# Reading an antibody interface on a lipocalin, mutant by mutant

The target is a lipocalin family protein from *Longimicrobium* sp. Lipocalins are small β-barrel proteins, many of which carry greasy small molecules.

Target: MLRGRFLIAMLIALAATLAGCGDPAGSDGITGEYTLRTVNGTAVPATLDPMTSIQAGSLELRRGGRFSFTIESSVPGSGPIPDRRVTTEEGTYTSSGSTISLFYEDVDANAVPVTGVVSGNTLTLAMPFGGAWVFVR

The binder is an antibody Fv, with a heavy chain (HC) and a light chain (LC), each numbered sequentially from its first residue.

Starting design: VH: QVQLQQSGAELVKPGASVKISCKASGYTFTKSYINWVKQRPGKGLEWIGQISPQSGSTNYNGKFKGKATLTADKSSSTAYMQFSSLTSEDSAVYFCARRASFFSLGLKYWGQGTTLTVSS VL: DIQMTQTTSSLSASLGDRVSISCRASQDISKFLNWYQQKPDGTVKLLIHYASKLHSGVPSRFSGSGFGTDYSLTITNLEQEDIATYFCQQESLFFGTFGAGTKLEIK

The two are predicted to dock like this:
Amino acid sequence: MLRGRFLIAMLIALAATLAGCGDPAGSDGITGEYTLRTVNGTAVPATLDPMTSIQAGSLELRRGGRFSFTIESSVPGSGPIPDRRVTTEEGTYTSSGSTISLFYEDVDANAVPVTGVVSGNTLTLAMPFGGAWVFVR
Amino acid sequence: QVQLQQSGAELVKPGASVKISCKASGYTFTKSYINWVKQRPGKGLEWIGQISPQSGSTNYNGKFKGKATLTADKSSSTAYMQFSSLTSEDSAVYFCARRASFFSLGLKYWGQGTTLTVSS
Amino acid sequence: DIQMTQTTSSLSASLGDRVSISCRASQDISKFLNWYQQKPDGTVKLLIHYASKLHSGVPSRFSGSGFGTDYSLTITNLEQEDIATYFCQQESLFFGTFGAGTKLEIK
């Protein structure tokens, strides 16, 4: 969809188009629970940074423009077994064409929304830390 | 205005327990993690852990597991950090803090700090 | 664990000077680094996040740079209000490590 940076996303969107028939018009067309598949092209579990591995994730888009975002991660613990961490965040989203913007609850003037693209059953977020996160419903 | 108001200074004996509070205002308390940070005199800052007030889920720095316990009370918009079995190494200023957003790096909002003195 | 080293614990400079404060990580942290200012009264303020992104409301005389393991905070045209201790912090989504701080005094 996007220039140059998303040739891989275009190929994924082509495959998803066959599976995800339907017009994603308005918030009702894109609602549902999306499951995290890749981080920067790597299938989860994927390394985000030297200390953090993303194990799983889900993004629920609800009617009325609210979202819920859950990440399961692991970081090095004090012993041989990594610490497991689960985080859930909520907020609001807007959409315009194929573009989506996520805003956490109680946004202040310094908040930067997370933007992404929805194409059929595939949702790609441009995370400010960790690049492209691809979700599928 | 986002504000984090901490409880007052504590003077305690070794082996005691203490509970430090952080009352939040100016935002929806349940929507952001509360982080806790230790600062000893002449030392840097140490991240202790964080808590989701919505779920009660916690993440700890391994150094503080079993030492600190983080809790939150939704009805009073107050986060708590409890220490047990205090030693002189626990004497420090303790801050609560939160990010501007989940999607931003950096602790933007800080409490005023709570001085804990452990003295025999 | 990632260690953050600020080798200069104290720095003296004159009003109007340009100063740089260094921070070194024990491993590549991919610009996941923040800078904080702590005033003498204990108040802490976020200055810079993601190595070089100036936080809203912070004067433009502050800037950050670096990549990999080596980072710096630069203050130009030093003002009296810049008397503070400056901390770097490596931050991941769920964990963070601070440097010991560099105290800046104006002579």
């Amino acid at each position: 969809m996007l220039r140059g940076r998303f040739l891989i996303a275009m190929l994924i969107a082509l495959a998803a188009t066959l599976a995800g028939c339907g017009d994603p018009a308005g918030s009702d067309g894109i609602t549902g629970e999306y499951t995290l598949r890749t981080v920067n092209g790597t299938a989860v579990p994927a390394t985000l940074d030297p200390m953090t591995s993303i194990q799983a994730g889900s993004l629920e888009l609800r009617r009325g423009g609210r979202f819920s975002f859950t990440i399961e991660s692991s970081v090095p613990g004090s012993g041989p077994i990594p610490d497991r961490r689960v985080t859930t965040e909520e907020g609001t989203y807007t959409s315009s064409g194929s573009t989506i913007s996520l805003f956490y609850e109680d946004v202040d003037a310094n908040a930067v929304p997370v933007t992404g693209v929805v194409s059929g059953n595939t949702l790609t977020l441009a995370m400010p830390f960790g690049g492209a996160w691809v979700f599928v419903r | 205005q986002v504000q984090l108001q901490q409880s007052g200074a504590e003077l305690v004996k070794p082996g005691a327990s203490v509970k430090i509070s952080c009352k939040a205002s100016g935002y929806t308390f349940t929507k952001s993690y509360i982080n806790w940070v230790k600062q000893r005199p002449g030392k840097g800052l140490e991240w202790i852990g964080q808590i989701s007030p919505q779920s009660g889920s916690t993440n700890y720095n391994g150094k503080f597991k079993g030492k600190a316990t983080l809790t939150a009370d939704k009805s009073s918009s107050t986060a708590y950090m409890q220490f047990s079995s205090l030693t002189s190494e626990d004497s420090a200023v303790y801050f609560c803090a939160r990010r501007a957003s989940f999607f931003s790096l950096g602790l933007k909002y800080w409490g005023q700090g709570t001085t804990l003195t452990v003295s025999s | 664990d990632i260690q953050m080293t600020q080798t200069t614990s104290s720095l003296s400079a004159s009003l109007g000077d340009r100063v740089s404060i260094s921070c070194r990580a024990s491993q590549d942290i991919s610009k996941f680094l923040n800078w904080y200012q702590q005033k003498p009264d204990g108040t802490v303020k976020l200055l810079i996040h993601y190595a070089s992104k100036l936080h809203s409301g912070v004067p433009s005389r502050f800037s950050g740079s670096g990549f990999g393991t080596d980072y710096s905070l630069t203050i130009t045209n030093l003002e009296q209000e810049d008397i503070a201790t400056y901390f770097c912090q490596q931050e991941s989504l769920f964990f963070g490590t601070f440097g010991a701080g560099t105290k800046l005094e104006i002579k």

In the starting pose, CDR-H3 lies across the target's strands. HC F102 and HC F103 cover a greasy patch that includes the target's F67, F69, I71, V114 and M127, while HC L105 rests on the target's F129. HC N59, in CDR-H2, sits against the target's R85. On the light chain, F32 lies against the target's D49 and F129, L93 against its L48, and F94 against its T52, S73 and R85.

Poses and effects alike come from a structure prediction model, not from measurement, and may not reflect real binding. Each mutant below is built on the best design so far, "the parent", and replaces it only if it ranks better.

## 1. HC K31R and LC F94Y

This double mutant came out ahead in the prediction and became the new parent. In CDR-H1, HC K31 had only grazed the target's E89 and E90; R31 formed a salt bridge with the target's E105. In CDR-L3, LC Y94 kept the packing of F94, added the target's V75, and hydrogen-bonded to the target's S73 and T87. Both changes suit a surface that mixes acidic and polar groups, though the pair can't be separated.

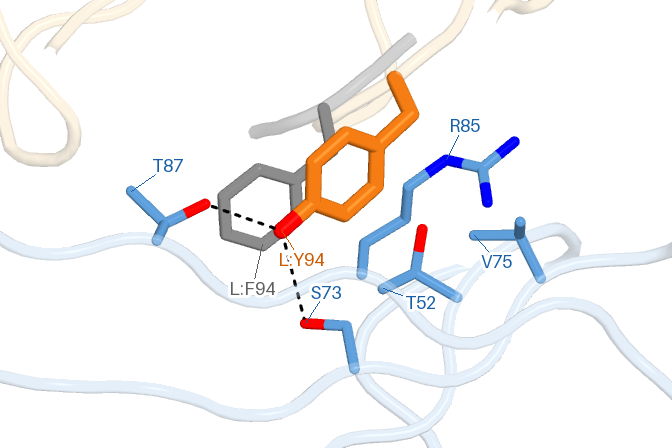
LC F94Y with the target's T52, S73, V75, R85 and T87; the old side chain is gray, the new one orange and the target blue. Dashes in these pictures mark polar contacts in a single prediction; the text goes by what most predictions agree on, which may be fewer bonds.

## 2. HC S101L and HC Y109W

Predicted affinity fell, so the parent stayed. Both mutations are in CDR-H3. HC S101 had packed against the target's Y104, but L101 only brushed it. HC W109 gained packing on the target's D106 and D108. Meanwhile the whole pose shifted, and the backbone of HC F102 lost its hydrogen bond to the target's E89. The bulkier side chains may have pushed the loop out of place.

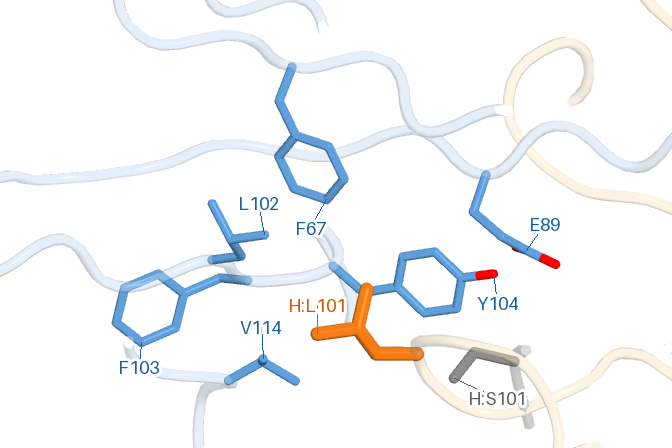
HC S101L with the target's F67, E89, L102, F103, Y104 and V114.

## 3. HC F102L and HC L105A

This pair was predicted to be harmful, and the parent was kept. HC F102 had packed on the target's F69, I71, T87, E89 and W133; L102 held on to only I71, T87 and E89. HC A105 still touched the target's F129, but with a much smaller side chain. LC Y50 also lost its contacts with F129. Less greasy surface was buried, which probably contributed.

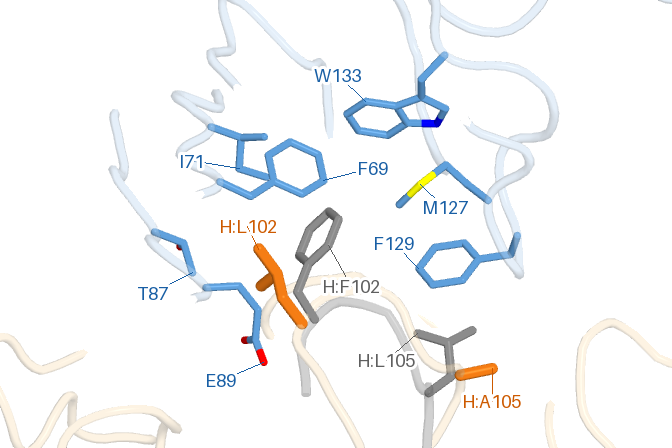
HC F102L and HC L105A with the target's F69, I71, T87, E89, M127, F129 and W133.

## 4. HC F103L and LC Y94S

The mutant ranked far worse than the parent, which was retained. The model no longer settled on a binding arrangement, so there are no new contacts to read. In the parent, HC F103 packed on the target's F69, E89, Y104, V114 and M127, and LC Y94 on its T52, S73, V75 and R85. Both mutations shrink an aromatic side chain, a likely source of the loss, but the pair doesn't show which mattered more.

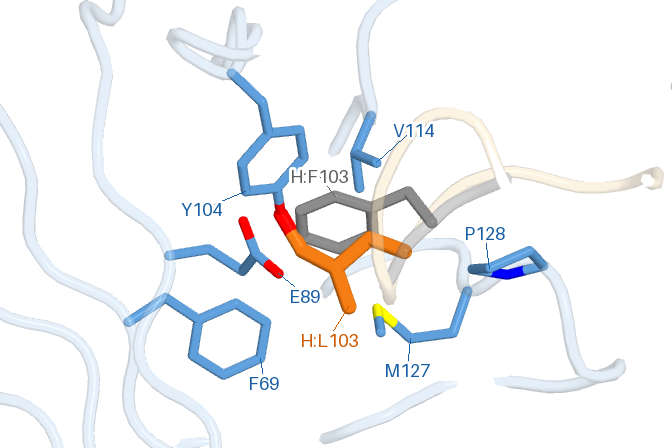
HC F103L with the target's F69, E89, Y104, V114, M127 and P128.

## 5. HC Q54Y and HC S57L

Predicted affinity dropped sharply, and the parent stayed in place. Both residues are in CDR-H2. Position 54 had no steady target contact before or after, and position 57 packed on the target's R85 in both versions. HC R31 even gained a salt bridge with the target's E90. The contacts simply don't explain so large a drop.

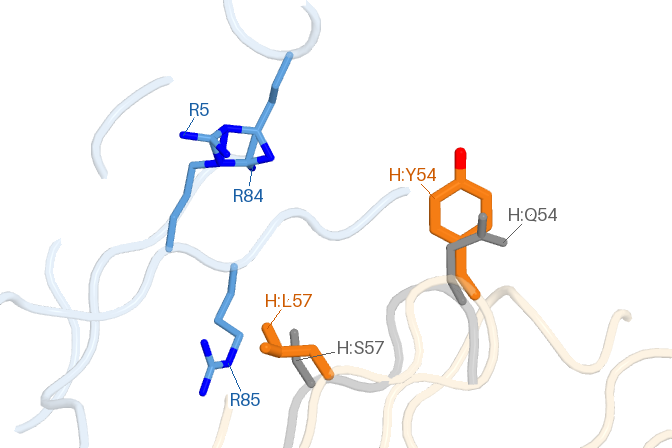
HC S57L and HC Q54Y with the target's R5, R84 and R85.

## 6. HC S101F and HC F102W

These neighboring CDR-H3 mutations were predicted to be strongly harmful, leaving the parent unchanged. HC S101 had packed on the target's Y104. HC F102 had covered the target's F69, I71, T87, E89 and W133, with its backbone hydrogen-bonded to E89. No reliable pose came back for the mutant. Two larger side chains in a row may be more than this close-packed stretch can hold.

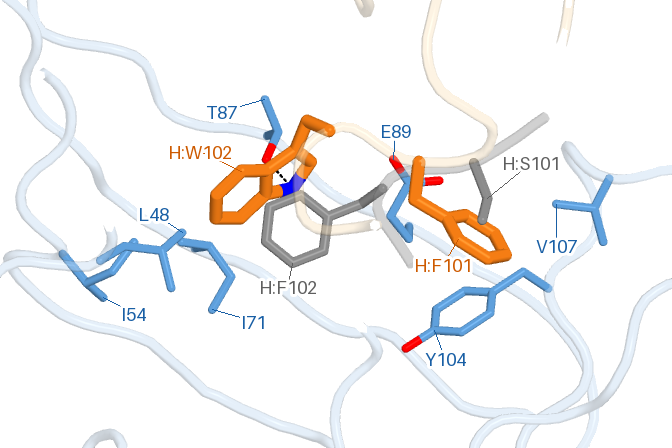
HC F102W and HC S101F with the target's L48, I54, I71, T87, E89, Y104 and V107.

## 7. HC R31A and LC S92Y

The mutant fell far behind in the prediction, and the parent carried on. HC R31 had made the salt bridge to the target's E105, which alanine, having no charge, cannot make. In CDR-L3, LC S92 had packed on the target's M51, where tyrosine is much larger. The model was unsure how this mutant would sit, so the two effects can't be told apart.

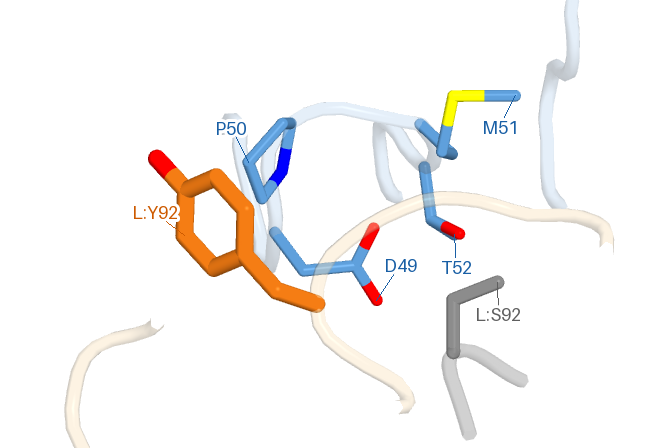
LC S92Y, laid onto the earlier design's pose, with the target's D49, P50, M51 and T52.

## 8. HC N59S and LC F32E

Here too predicted affinity fell by a wide margin, and the parent was kept. HC N59 had both packed on and hydrogen-bonded to the target's R85; serine is shorter. LC F32, in CDR-L1, had rested on the target's L48, D49 and F129. Glutamate puts a negative charge among greasy residues and beside an acidic one, a plausible cause of trouble. The model offered no trustworthy pose to check this against.

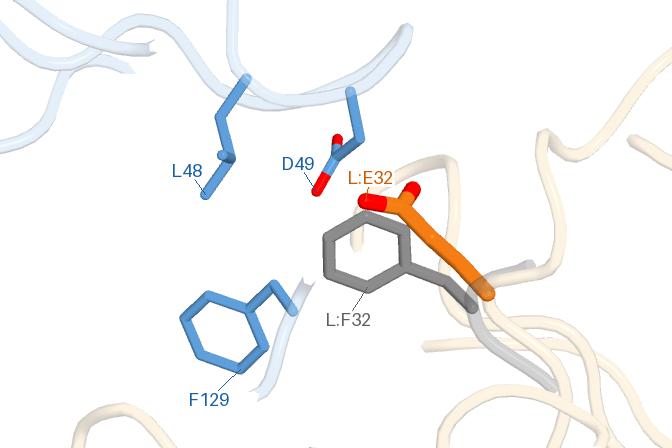
LC F32E, laid onto the earlier design's pose, with the target's L48, D49 and F129.

## 9. HC S57D and HC S104R

This mutant ranked better and became the new parent. HC D57 still packed on the target's R85, now with a negative charge near a positive one. In CDR-H3, HC S104 had only skimmed the target's Y104; R104 packed on the target's Y104, V112 and P128 and hydrogen-bonded to the backbone of V112. The longer side chain's added reach may have helped, but the two mutations arrived together.

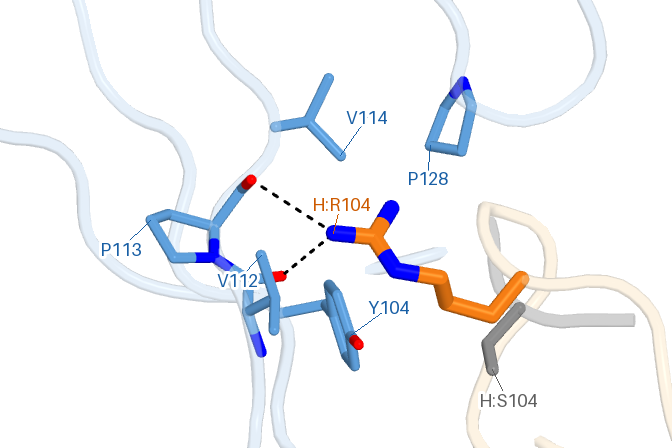
HC S104R with the target's Y104, V112, P113, V114 and P128.

## 10. HC S101F and LC S92E

Predicted affinity plunged, and the parent remained. HC S101 had again been packing on the target's Y104, and LC S92 had hydrogen-bonded to the target's D49 while packing on its M51. Glutamate at LC 92 would set one negative charge near another, a likely penalty. The model gave no dependable pose, and S101F now had a poor result with two different partners.

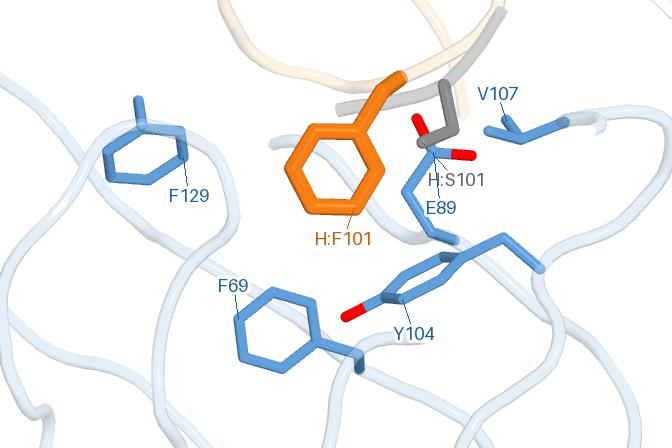
HC S101F with the target's F69, E89, Y104, V107 and F129.

## 11. HC F102I and LC G96S

The prediction favored this mutant, which took over as the parent. HC I102 gave up the parent's contacts with the target's M127, F129 and W133, but kept F69, I71, T87 and E89, along with the backbone hydrogen bond to E89. LC S96 touched nothing steadily, as G96 had before it. Nearby, LC S92 gained packing on the target's D49 and LC L93 on its T52. A smaller greasy side chain can evidently serve at HC 102, but the contacts don't show why the mutant improved.

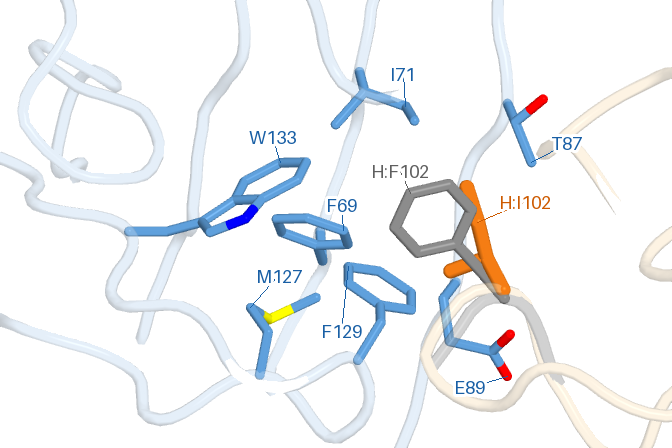
HC F102I with the target's F69, I71, T87, E89, M127, F129 and W133.

## 12. HC D57N and LC L93S

This combination was predicted to be severely harmful, so the parent held. HC D57 had packed on the target's R85, and asparagine removes its charge. LC L93 had packed on the target's L48 and T52, with its backbone hydrogen-bonded to the target's D49; serine takes away most of the greasy surface. Either loss could matter, and the mutant's pose was too uncertain to say more.

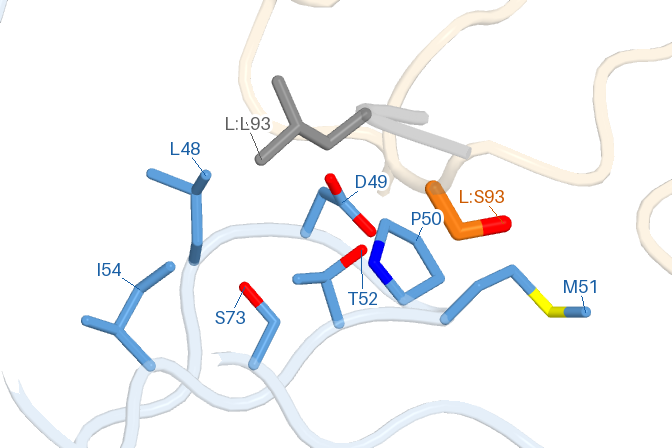
LC L93S, laid onto the earlier design's pose, with the target's L48, D49, P50, M51, T52, I54 and S73.

## 13. HC R98K and LC Y94F

The two mutations together were predicted to be harmless, about level with the parent, which stayed. HC 98 made no steady target contact with either side chain. LC F94 lost the hydrogen bond to the target's T87 but packed on it instead, keeping the target's T52, S73, V75 and R85. The aromatic ring, common to both versions, probably does most of the work here.

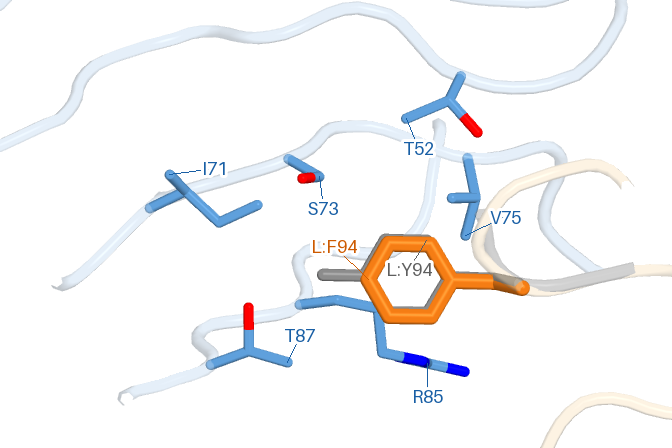
LC Y94F with the target's T52, I71, S73, V75, R85 and T87.

## 14. LC I29R and LC L93V

The mutant ranked far worse, and the parent was not replaced. In CDR-L1, LC I29 had grazed the target's P50, and R29 merely grazed its D49. LC V93 lost packing on the target's L48 and T52 and the backbone hydrogen bond to D49, shifting to F129 instead. Valine is greasy but shorter than leucine, which may be why it failed to hold the same contacts.

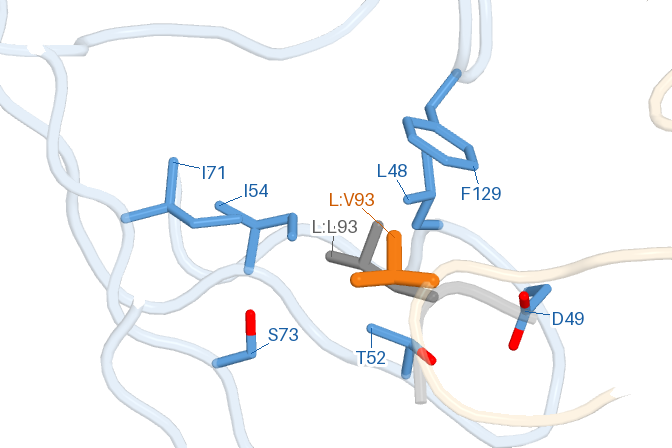
LC L93V with the target's L48, D49, T52, I54, I71, S73 and F129.

## 15. HC K108Y and LC Y50L

Predicted affinity declined, and the parent stood. HC K108 had formed a salt bridge with the target's D108; tyrosine replaced it with a hydrogen bond. In CDR-L2, LC Y50 had packed on the target's F129 and hydrogen-bonded to its backbone, while leucine only packed. Each mutation gave up a polar or charged interaction, which fits the decline without dividing the blame.

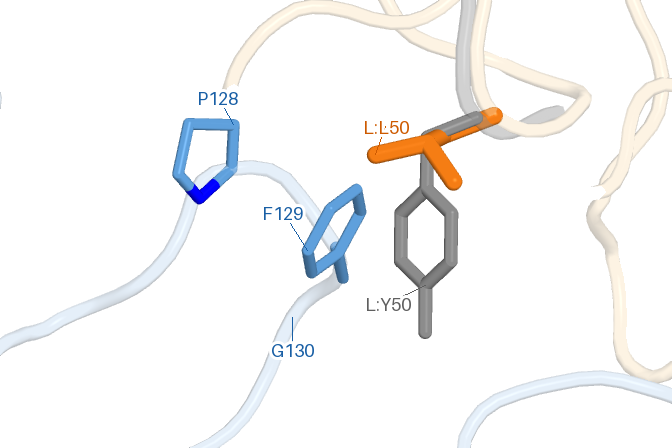
LC Y50L with the target's P128, F129 and G130.

## 16. HC F103L and LC S56G

This mutant finished roughly level with the parent, which was kept. HC L103 held the target's F69, E89 and V114 but lost F67, Y104 and M127. LC G56 lost both the packing and the hydrogen bond that S56 had made with the target's N110. HC S101 gained a hydrogen bond to E89, which may have offset some of this.

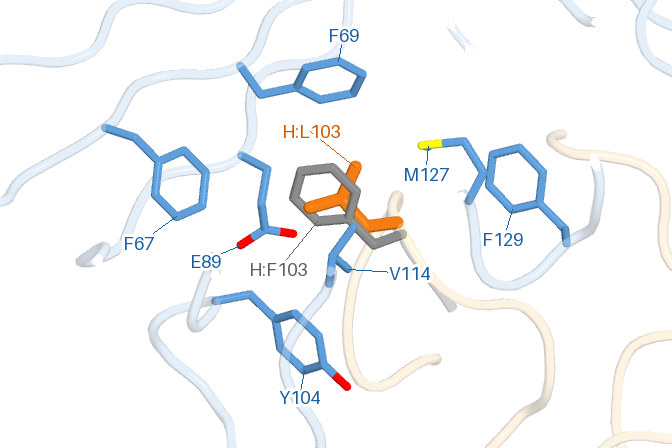
HC F103L with the target's F67, F69, E89, Y104, V114, M127 and F129.

## The final design

The overall best is the mutant from section 11. It carries HC K31R, S57D, F102I and S104R with LC F94Y and G96S, and its predicted affinity is far higher than the starting design's.

Final design: VH: QVQLQQSGAELVKPGASVKISCKASGYTFTRSYINWVKQRPGKGLEWIGQISPQSGDTNYNGKFKGKATLTADKSSSTAYMQFSSLTSEDSAVYFCARRASIFRLGLKYWGQGTTLTVSS VL: DIQMTQTTSSLSASLGDRVSISCRASQDISKFLNWYQQKPDGTVKLLIHYASKLHSGVPSRFSGSGFGTDYSLTITNLEQEDIATYFCQQESLYFSTFGAGTKLEIK

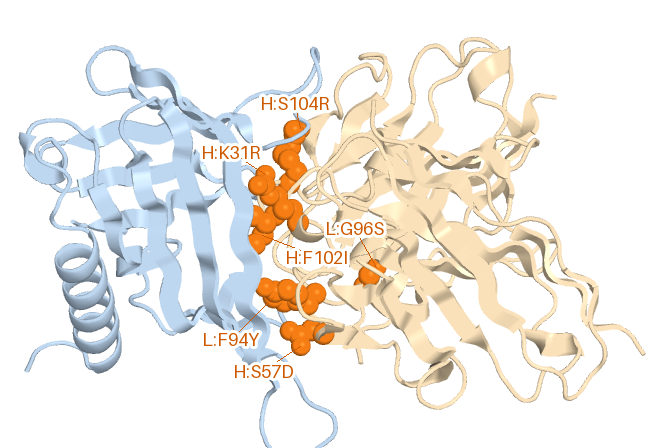
The whole final complex, with the target pale blue, the binder pale orange and the side chains that differ from the start as orange spheres.

## What this target wants from a binder

The predictions favor a greasy core with polar and charged contacts around it. At the center, HC 102 and 103 need hydrophobic side chains against the target's F69 and its neighbors. Phenylalanine and isoleucine both served at 102, whereas leucine and tryptophan appeared only in mutants that ranked worse. At 103, leucine was tolerated in one pairing but not in another. HC 101 is best left small: leucine and phenylalanine accompanied losses every time.

On the light chain, position 94 favors an aromatic ring, with tyrosine and phenylalanine about equal. Position 93 seems to need leucine's full length, since serine and valine both sat in much weaker mutants. Acidic side chains at LC 32 and 92, close to the target's D49, look best avoided.

Around the edge, charge should complement the target: arginine at HC 31 facing E90 and E105, lysine at HC 108 facing D108, and perhaps aspartate at HC 57 beside R85. A long arginine at HC 104 also looks useful. Because every mutant carried two mutations, these single-position lessons remain tentative.